The site studied here, on the C-terminal domain of housefly (Musca domestica) glutathione S-transferase 3, posed a problem of mixed chemistry. Its largely helical surface set leucines, alanines and aromatic rings among charged and hydroxyl-bearing side chains. A binder had to cover the nonpolar parts without stranding polar groups away from both water and a bonding partner.

Target sequence: CPKKRALINQRLYFDMGTLWKSYADYTYPQFRENKPADPELFKKFESALEFLNIFLSQSKYAAGQTMTLADLAILASVSTFDVVQMDLSKYEHILRWYNMLKDTAPGAAENWAGCLEMKKYF

Starting design, an 89-residue minibinder: MSLREFFDPNDESMRMFYFGKLKPLVKGALAEFSPETLAELVEFLAELVAMFLGKDYDVDVEKMSEEERKELARELWEELKEFVEEKSR

Structure prediction before any mutation:
């Protein structure tokens, strides 16, 4: 279905270009260059989380009412935020969605193991 | 306009993107055997390969068997992994 595929693609581009990018821009200078936390970069990360929370307020899954590749990609991002202990408590729709998928999604165990491996670079 | 215009493949933060995101994504999708999930994985990986390695794949997943989709996904993943690890040379 072209409309469903277009939405899935939009969510994958959002994950890569906005959600993950803002996290990396905020965190990598701190962990890789010993620079102080930049509050403007944190605001951009919070804005990405707010967009994700809105998307998940509008549908059960990231790209509609069924699980798709978009959910797997975004789960990898959000589980990274989890493993490094980012405070997600104010994003109720992200939390609902994440708790639904974090232990039951295809590859959940490998996803978490990958997050622990990536944590070595923080 | 291509995604390469937004992502510099030589940027270290983009390489960390692959370690932090792509590995769990690929492993999660490969644990799922639905034809839809495998088809989406192949197209997604081909998009990333085009973006970061400049290689265009003409992928028609509807004409591929499940086994062909799995093999292509594994090959595309290995190309991206080698690029990220800088061990291909």
């Amino acid at each position: 279905c072209p409309k469903k595929r277009a939405l899935i693609n939009q969510r994958l581009y959002f994950d890569m270009g906005t959600l993950w990018k803002s996290y990396a821009d905020y965190t990598y200078p701190q962990f890789r260059e010993n620079k102080p936390a930049d509050p403007e970069l944190f605001k951009k990360f919070e804005s990405a989380l707010e967009f994700l929370n809105i998307f998940l307020s509008q549908s059960k899954y990231a790209a509609g009412q069924t699980m798709t590749l978009a959910d797997l990609a975004i789960l990898a991002s959000v589980s990274t935020f989890d493993v490094v202990q980012m405070d997600l408590s104010k994003y109720e729709h992200i939390l609902r969605w994440y708790n639904m998928l974090k232990d039951t999604a295809p590859g959940a165990a490998e996803n978490w193991a990958g997050c622990l491996e990536m944590k070595k670079y923080f | 306009m291509s995604l390469r215009e937004f992502f510099d493949p030589n940027d270290e933060s983009m390489r960390m993107f692959y370690f932090g995101k792509l590995k769990p994504l690929v492993k999660g999708a490969l644990a799922e055997f639905s034809p839809e999930t495998l088809a989406e994985l192949v197209e997604f990986l081909a998009e990333l390969v085009a973006m970061f390695l400049g290689k265009d794949y003409d992928v028609d997943v509807e004409k591929m068997s499940e086994e062909e989709r799995k093999e292509l996904a594994r090959e595309l993943w290995e190309e991206l992994k080698e690029f990220v690890e800088e061990k291909s040379r």

Nothing was measured in the laboratory: all structures and outcomes were computed. The binder met the target through an N-terminal loop and its first two helices. Each variant carried substitutions in the binder and was compared with the reference, the best design up to that point.

## Variant 1

Glu32Val with Glu40Tyr was predicted to leave binding about unchanged. In helix 1, valine retained little of glutamate's contact with target Pro106. In helix 2, tyrosine gave up a hydrogen bond to the backbone of target Leu69 and lay against Arg5 and Ile8 instead, perhaps an even exchange. The starting design remained the reference.

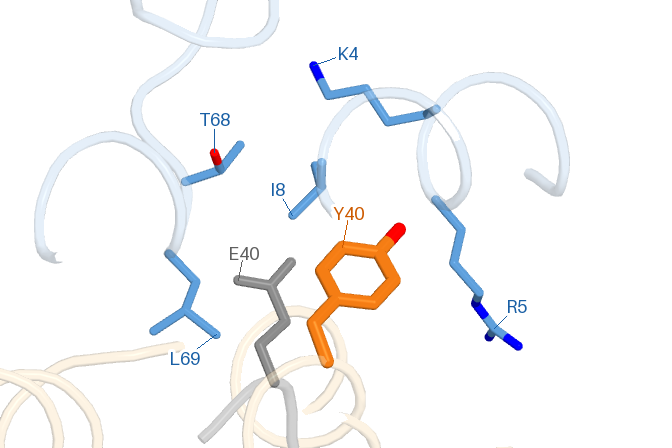
Glu40Tyr near target Arg5, Ile8 and Leu69, with the old side chain gray, the new one orange and target residues blue. The close-ups each come from a single predicted structure, whose polar contacts are dashed; only those that persist from model to model count as bonds in the text.

## Variant 2

Ser13Asn, Leu41Ile and Glu43Ser together were predicted to weaken binding. Binder Ser13 had rested on target Tyr28, Leu41 had grazed target Leu69, and Glu43 had paired with target Arg5. Serine could not replace that salt bridge, but no reliable placement emerged to show which loss mattered.

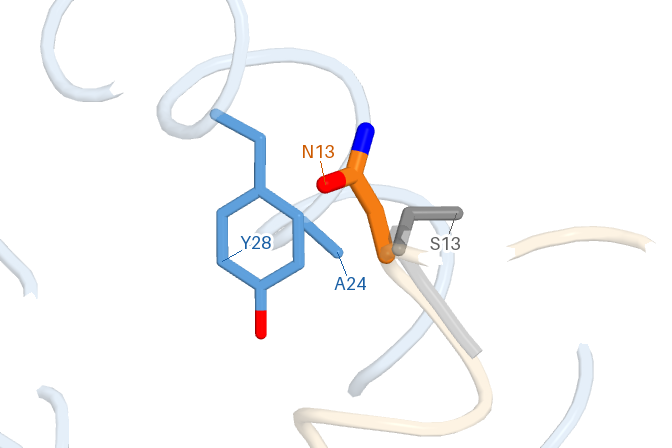
Ser13Asn laid onto the earlier pose, near target Ala24 and Tyr28.

## Variant 3

The variant carrying Ala29Trp and Leu41Met was expected to be a weaker binder. Both original residues lay at the fringe of target Leu69, with Ala29 also near Leu72. An indole may have been too bulky here, although the modelled complex was too uncertain to tell.

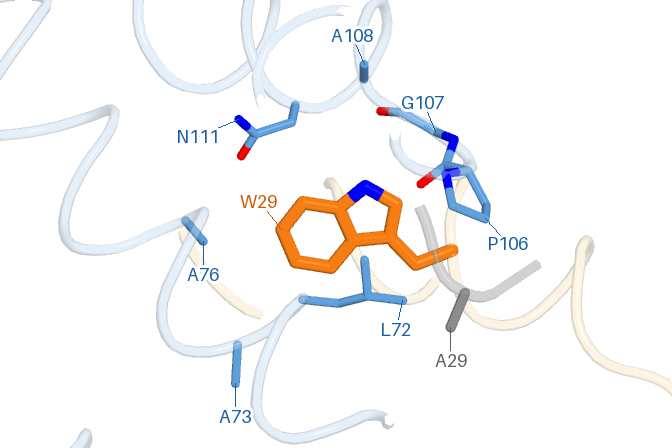
Ala29Trp with target Leu72, Ala73, Ala76 and Pro106.

## Variant 4

Phe17Met, Lys21Phe and Met51Phe made little difference to predicted binding. Binder Lys21 had formed a salt bridge with target Asp15 and hydrogen bonds to Ser77 and the Ala73 backbone. In a shifted pose, phenylalanine instead met target Ala76, Thr80, Gly114, Cys115 and Met118, so nonpolar burial may have offset the lost bonds. Position 17 lost target Trp20, and position 51 still had no lasting contact.

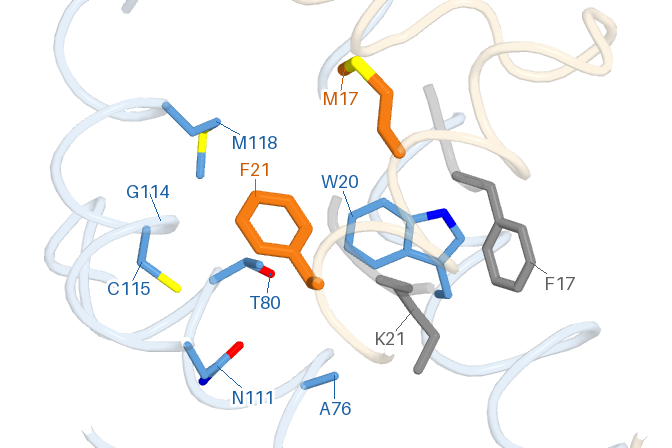
Lys21Phe and Phe17Met with target Trp20, Ala76, Thr80 and Met118.

## Variant 5

Gly28Met, Glu32Ser and Met51Gln were predicted to strengthen binding greatly. Glycine had left target Leu72, Pro106 and Gly107 almost uncovered; methionine lay against all three and reached Ala76 and Asn111, suggesting that its flexible chain filled a hollow. Binder Ser32 stayed on Pro106, and Gln51 added a hydrogen bond to target Tyr13. All three substitutions entered the reference.

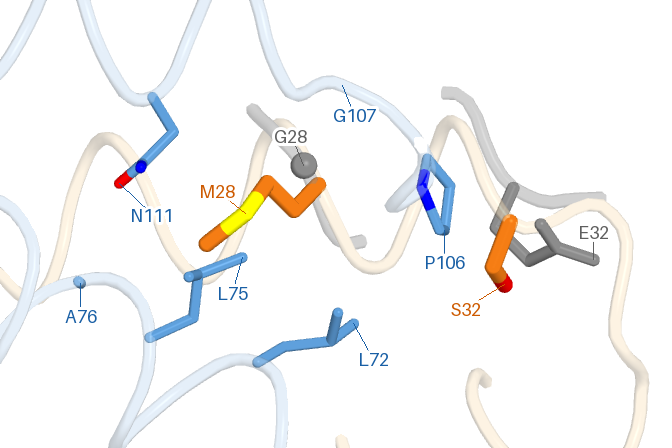
Gly28Met and Glu32Ser with target Leu72, Ala76, Pro106 and Asn111.

## Variant 6

Phe19Leu combined with Met28Val was predicted to diminish binding sharply. Binder Phe19 had leaned on target Tyr121, while Met28 had spanned the hollow between target Leu72 and Asn111. Short, branched valine probably lacked that reach, but without a dependable pose the two effects could not be separated.

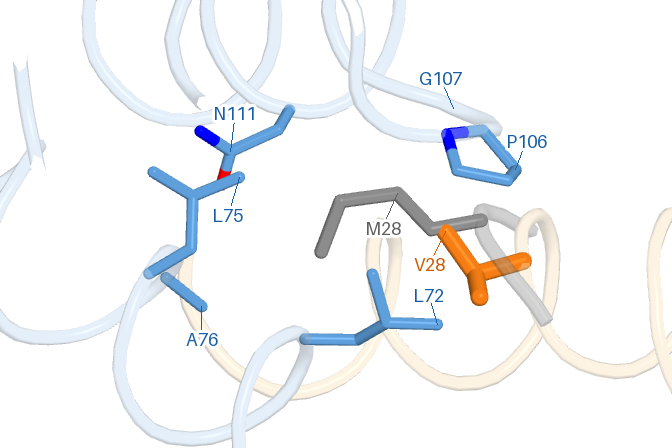
Met28Val with target Leu72, Ala76, Pro106 and Asn111.

## Variant 7

With Ala29Leu and Leu41Val, the design was expected to be a much weaker binder. In the reference, Leu41 lay on target Leu69 and Ala29 just brushed it. Neither replacement held a contact, the binder shifted, and its N-terminal loop lost contacts with target Met16, Trp20 and Lys21. Altered packing between the binder's helices may have been responsible.

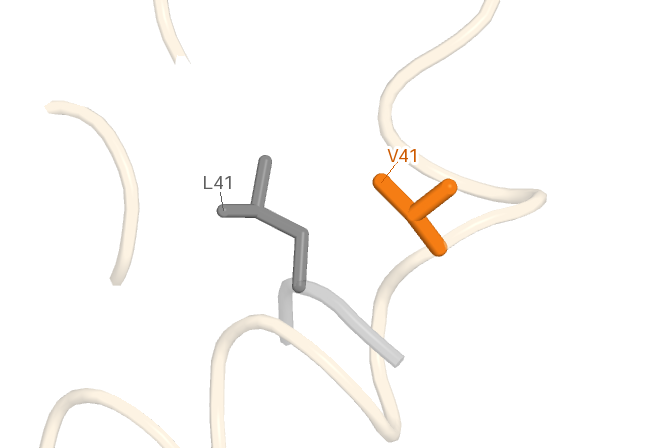
Leu41Val with the old binder laid onto the new pose and no target residue close enough to draw.

## Variant 8

Ala29Val and Ser32Phe were predicted to weaken binding markedly. Valine, like alanine, scarcely reached target Leu69 and Leu72. Phenylalanine kept serine's contact with target Pro106 and added Met67 and Leu72, but binder Phe7 left target Met16 and Trp20, and binder Glu12 lost a salt bridge to target Arg32. Added bulk at one end may have unseated the other.

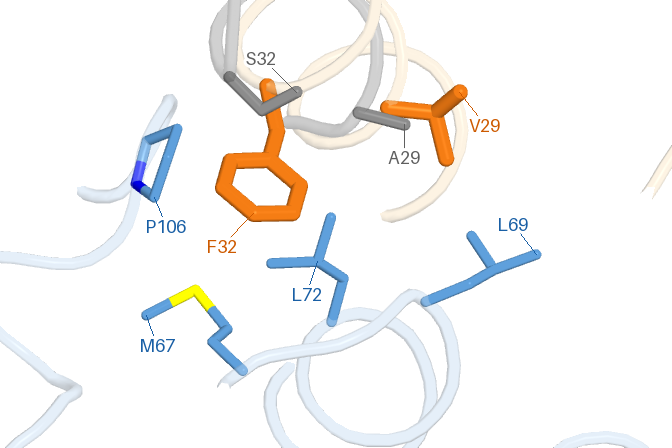
Ser32Phe and Ala29Val with target Met67, Leu69, Leu72 and Pro106.

## Variant 9

Phe7Trp and Thr37Ile were predicted to boost binding. In helix 2, threonine had touched target Leu69, whereas isoleucine met Thr68 and Leu72, plausibly suiting that largely nonpolar patch better. In the loop, tryptophan lost phenylalanine's contacts with target Met16 and Trp20 and made no stable new ones, leaving its contribution unexplained. Both substitutions were carried forward.

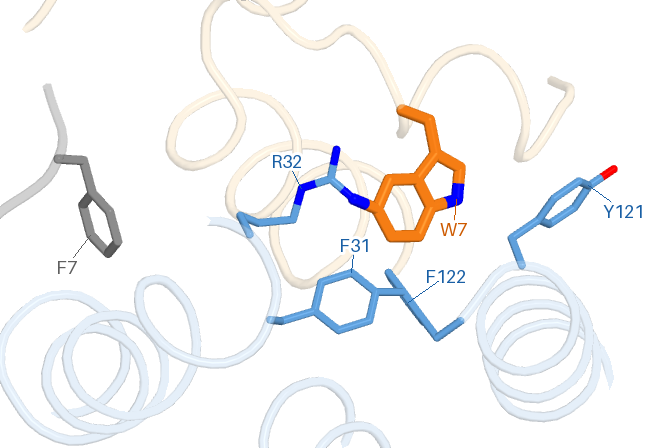
Phe7Trp with the old binder laid onto the new pose, near target Phe31, Arg32, Tyr121 and Phe122.

## Variant 10

Predicted binding was essentially unaffected by Lys27Phe and Glu47Leu. The binder lost a salt bridge to target Glu110 and a hydrogen bond to target Tyr13, respectively, but the nonpolar replacements still lay against those partners. New contacts from binder Arg15 and Met16 to the target's C-terminal end may have compensated. The reference stood.

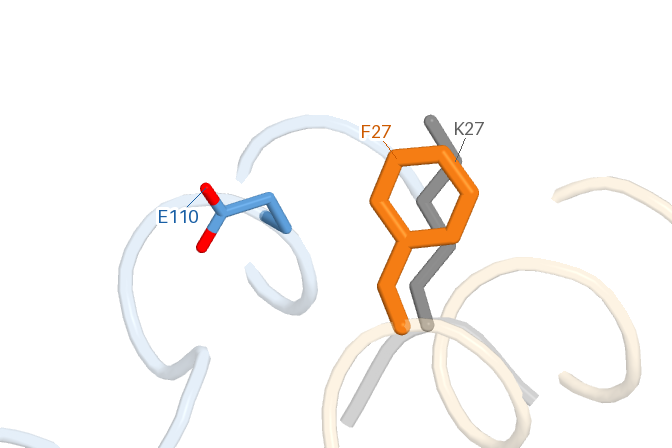
Lys27Phe beside target Glu110.

## Variant 11

The reversions Met28Gly and Ser32Glu were predicted to diminish binding greatly. Glycine vacated the hollow, only skimming target Gly107 and Glu110, and the pose moved. Glutamate kept target Pro106 and gained a hydrogen bond to the Gly107 backbone, evidently too little recompense. This supported the value of binder Met28 and Ser32 as a pair.

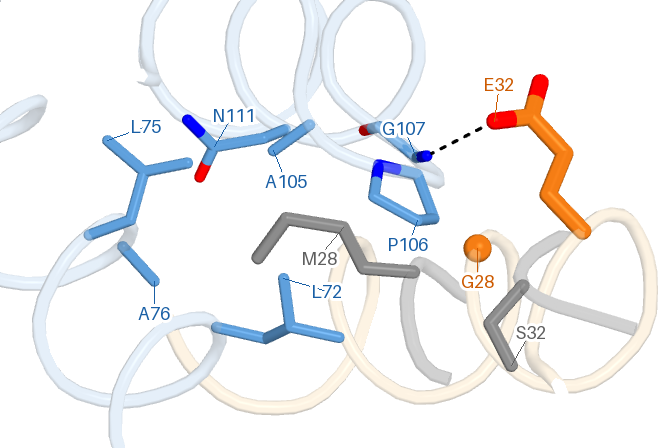
Met28Gly and Ser32Glu with target Leu72, Ala76, Pro106 and Gly107.

## Variant 12

Met1Gln and Glu40Gln gave what was expected to be a stronger binder. Binder Gln40 preserved glutamate's contacts with target Ile8 and Leu69, including the bond to the Leu69 backbone; a neutral amide may have been cheaper to bury there than a carboxylate. Binder Gln1 just reached target Tyr13, where methionine had held no contact, and binder Glu12 gained a hydrogen bond to target Tyr28. This variant became the reference.

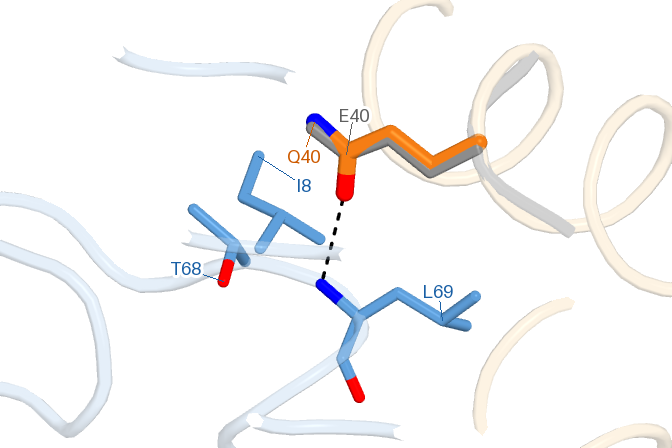
Glu40Gln with target Ile8, Thr68 and Leu69.

## Variant 13

Met14Asp, Lys27Thr and Lys81Gln were predicted to weaken binding. Aspartate gave position 14 a new salt bridge to target Lys21, while threonine touched target Glu110 without lysine's charge pairing. Position 81, in helix 3, stayed off the interface. Since variant 10 had tolerated losing the Glu110 bridge, other losses may have mattered, including binder Trp7's contact with target Ala24, which was present in this reference.

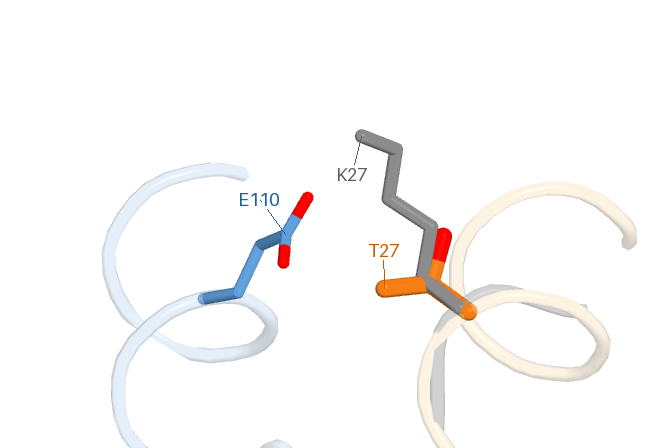
Lys27Thr beside target Glu110.

## Variant 14

A weaker binder was expected from Phe17Tyr with Leu25Ile. The ring at position 17 moved from target Met16 to Trp20. Binder Leu25 had covered target Leu69, Leu72 and Ala73, but isoleucine kept only Ala73, and binder Met28 lost target Ala76. Helix 1 appeared to sit less snugly.

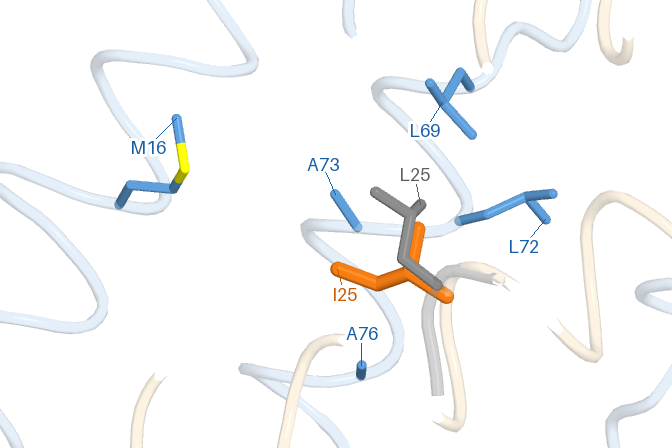
Leu25Ile with target Leu69, Leu72, Ala73 and Ala76.

## Variant 15

Leu25Ile, now paired with Leu48Met, was predicted to leave binding much as it was. Isoleucine lost target Leu72 but held Leu69 and Ala73, and methionine brought position 48 into contact with target Met16. Isoleucine's cost thus seemed to depend on the accompanying substitution. Neither change was retained.

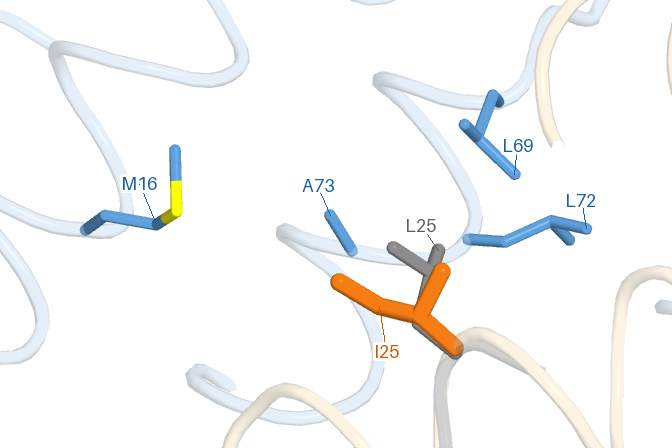
Leu25Ile with target Met16, Leu69, Leu72 and Ala73.

## Variant 16

Glu12Asp, Pro24Arg and Leu41Phe were predicted to diminish binding severely. The shorter aspartate lost the hydrogen bond to target Tyr28, while phenylalanine stayed on target Leu69. Proline had rested on target Ala76; arginine bonded to its backbone and to Thr80 and Asn111. Those bonds may not have repaid burying a charge, and binder Trp7 lost both target Ala24 and a hydrogen bond to the target's Met16 backbone.

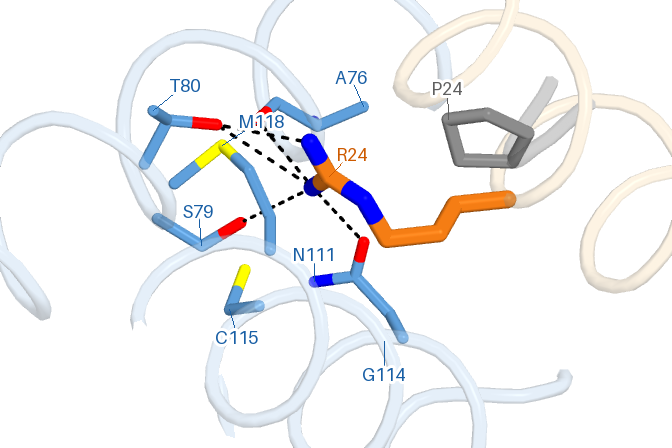
Pro24Arg with target Ala76, Thr80 and Asn111.

## Variant 17

The combination of Phe19His, Leu25Arg and Glu43Met was expected to be a far weaker binder. Histidine lost phenylalanine's contact with target Met118, and methionine touched target Arg5 without a salt bridge. Arginine paired with target Asp15 but gave up Leu72 and brought charge onto a nonpolar patch, probably a poor trade. Binder Trp7 also lost its hold.

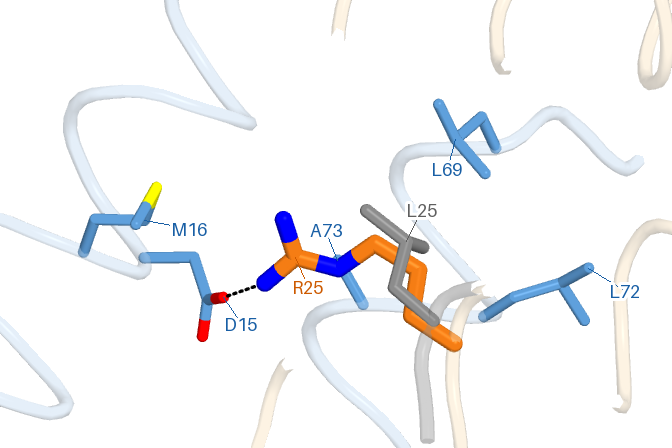
Leu25Arg with target Asp15, Leu69, Leu72 and Ala73.

## Variant 18

Trp7Phe, Met28Gly and Ile37Ala were predicted to weaken binding greatly. Each removed bulk from a contact. Phenylalanine only grazed target Trp20, where tryptophan had covered Trp20, Lys21 and Ala24. Glycine emptied the hollow beside target Pro106, and alanine fell short of target Thr68 and Leu72.

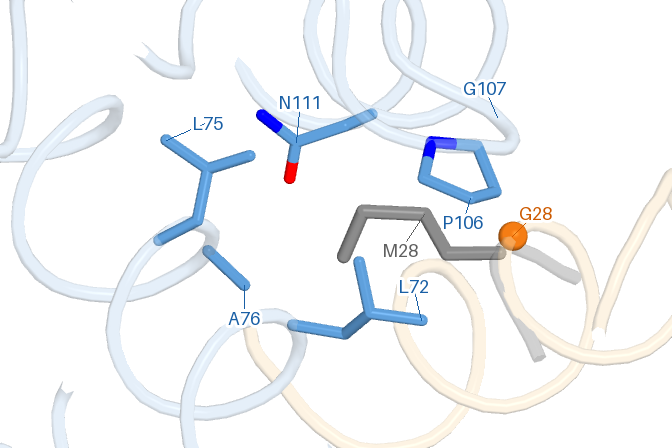
Met28Gly with target Leu72, Ala76, Pro106 and Asn111.

## Variant 19

Trp7Phe with Glu47Lys was predicted to diminish binding. Phenylalanine touched only target Met16 and, lacking an indole NH, could not bond to its backbone. Lysine lost glutamate's hydrogen bond to target Tyr13 and hardly reached the surface. Because variant 10 had tolerated losing that bond, the missing tryptophan or the reversed charge seemed the likelier cause.

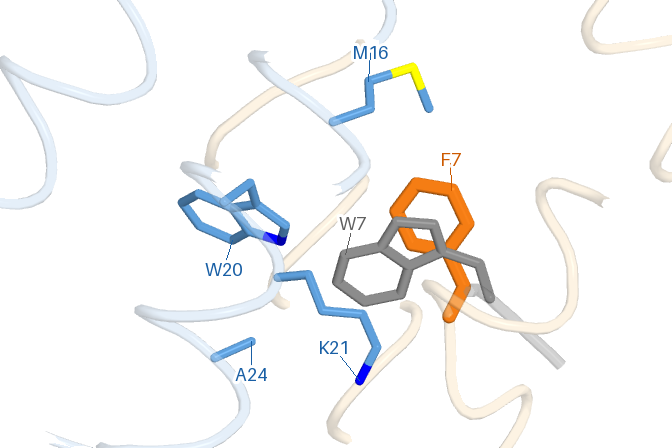
Trp7Phe with target Met16, Trp20, Lys21 and Ala24.

## The resulting design and the demands of the site

Variant 12 was the best design overall, with a confidently modelled interface and much stronger predicted binding than the start. It carried Met1Gln, Phe7Trp, Gly28Met, Glu32Ser, Thr37Ile, Glu40Gln and Met51Gln.

Final sequence: QSLREFWDPNDESMRMFYFGKLKPLVKMALASFSPEILAQLVEFLAELVAQFLGKDYDVDVEKMSEEERKELARELWEELKEFVEEKSR

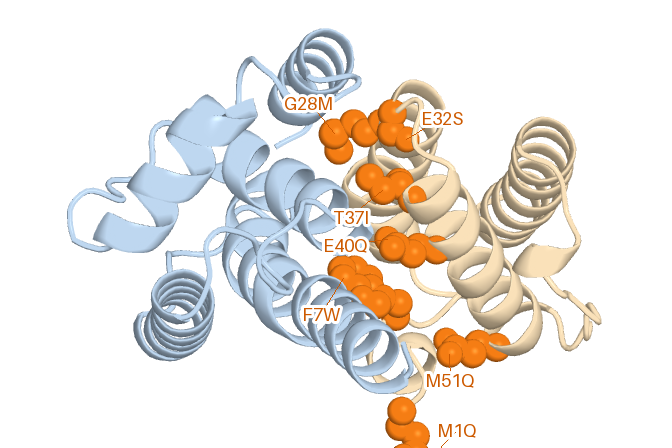
The final complex, with the target pale blue, the binder pale orange and substituted side chains as orange spheres.

Because substitutions came in groups, single-position preferences remained inferences. The predictions favored a long, flexible nonpolar side chain at binder position 28, between target Leu72, Ala76 and Pro106, accompanied by a small serine at 32. Binder Leu25, Ile37 and Leu41 covered the aliphatic patch around target Leu69 and Leu72, while Trp7 offered an aromatic face to target Trp20 and a hydrogen bond to the Met16 backbone.

Among polar groups, the predictions favored a neutral amide at binder position 40, with Glu43 facing target Arg5 and Gln51 bonding to target Tyr13. The polar bonds of binder Lys21, Lys27 and Glu47 appeared exchangeable for nonpolar contact, though without gain. The changes to avoid were those that accompanied weaker predicted binding: shortening binder Met28, enlarging Ala29, replacing Phe19 or Leu41, returning Trp7 to phenylalanine, and placing arginine at 24 or 25, even where it made new polar bonds.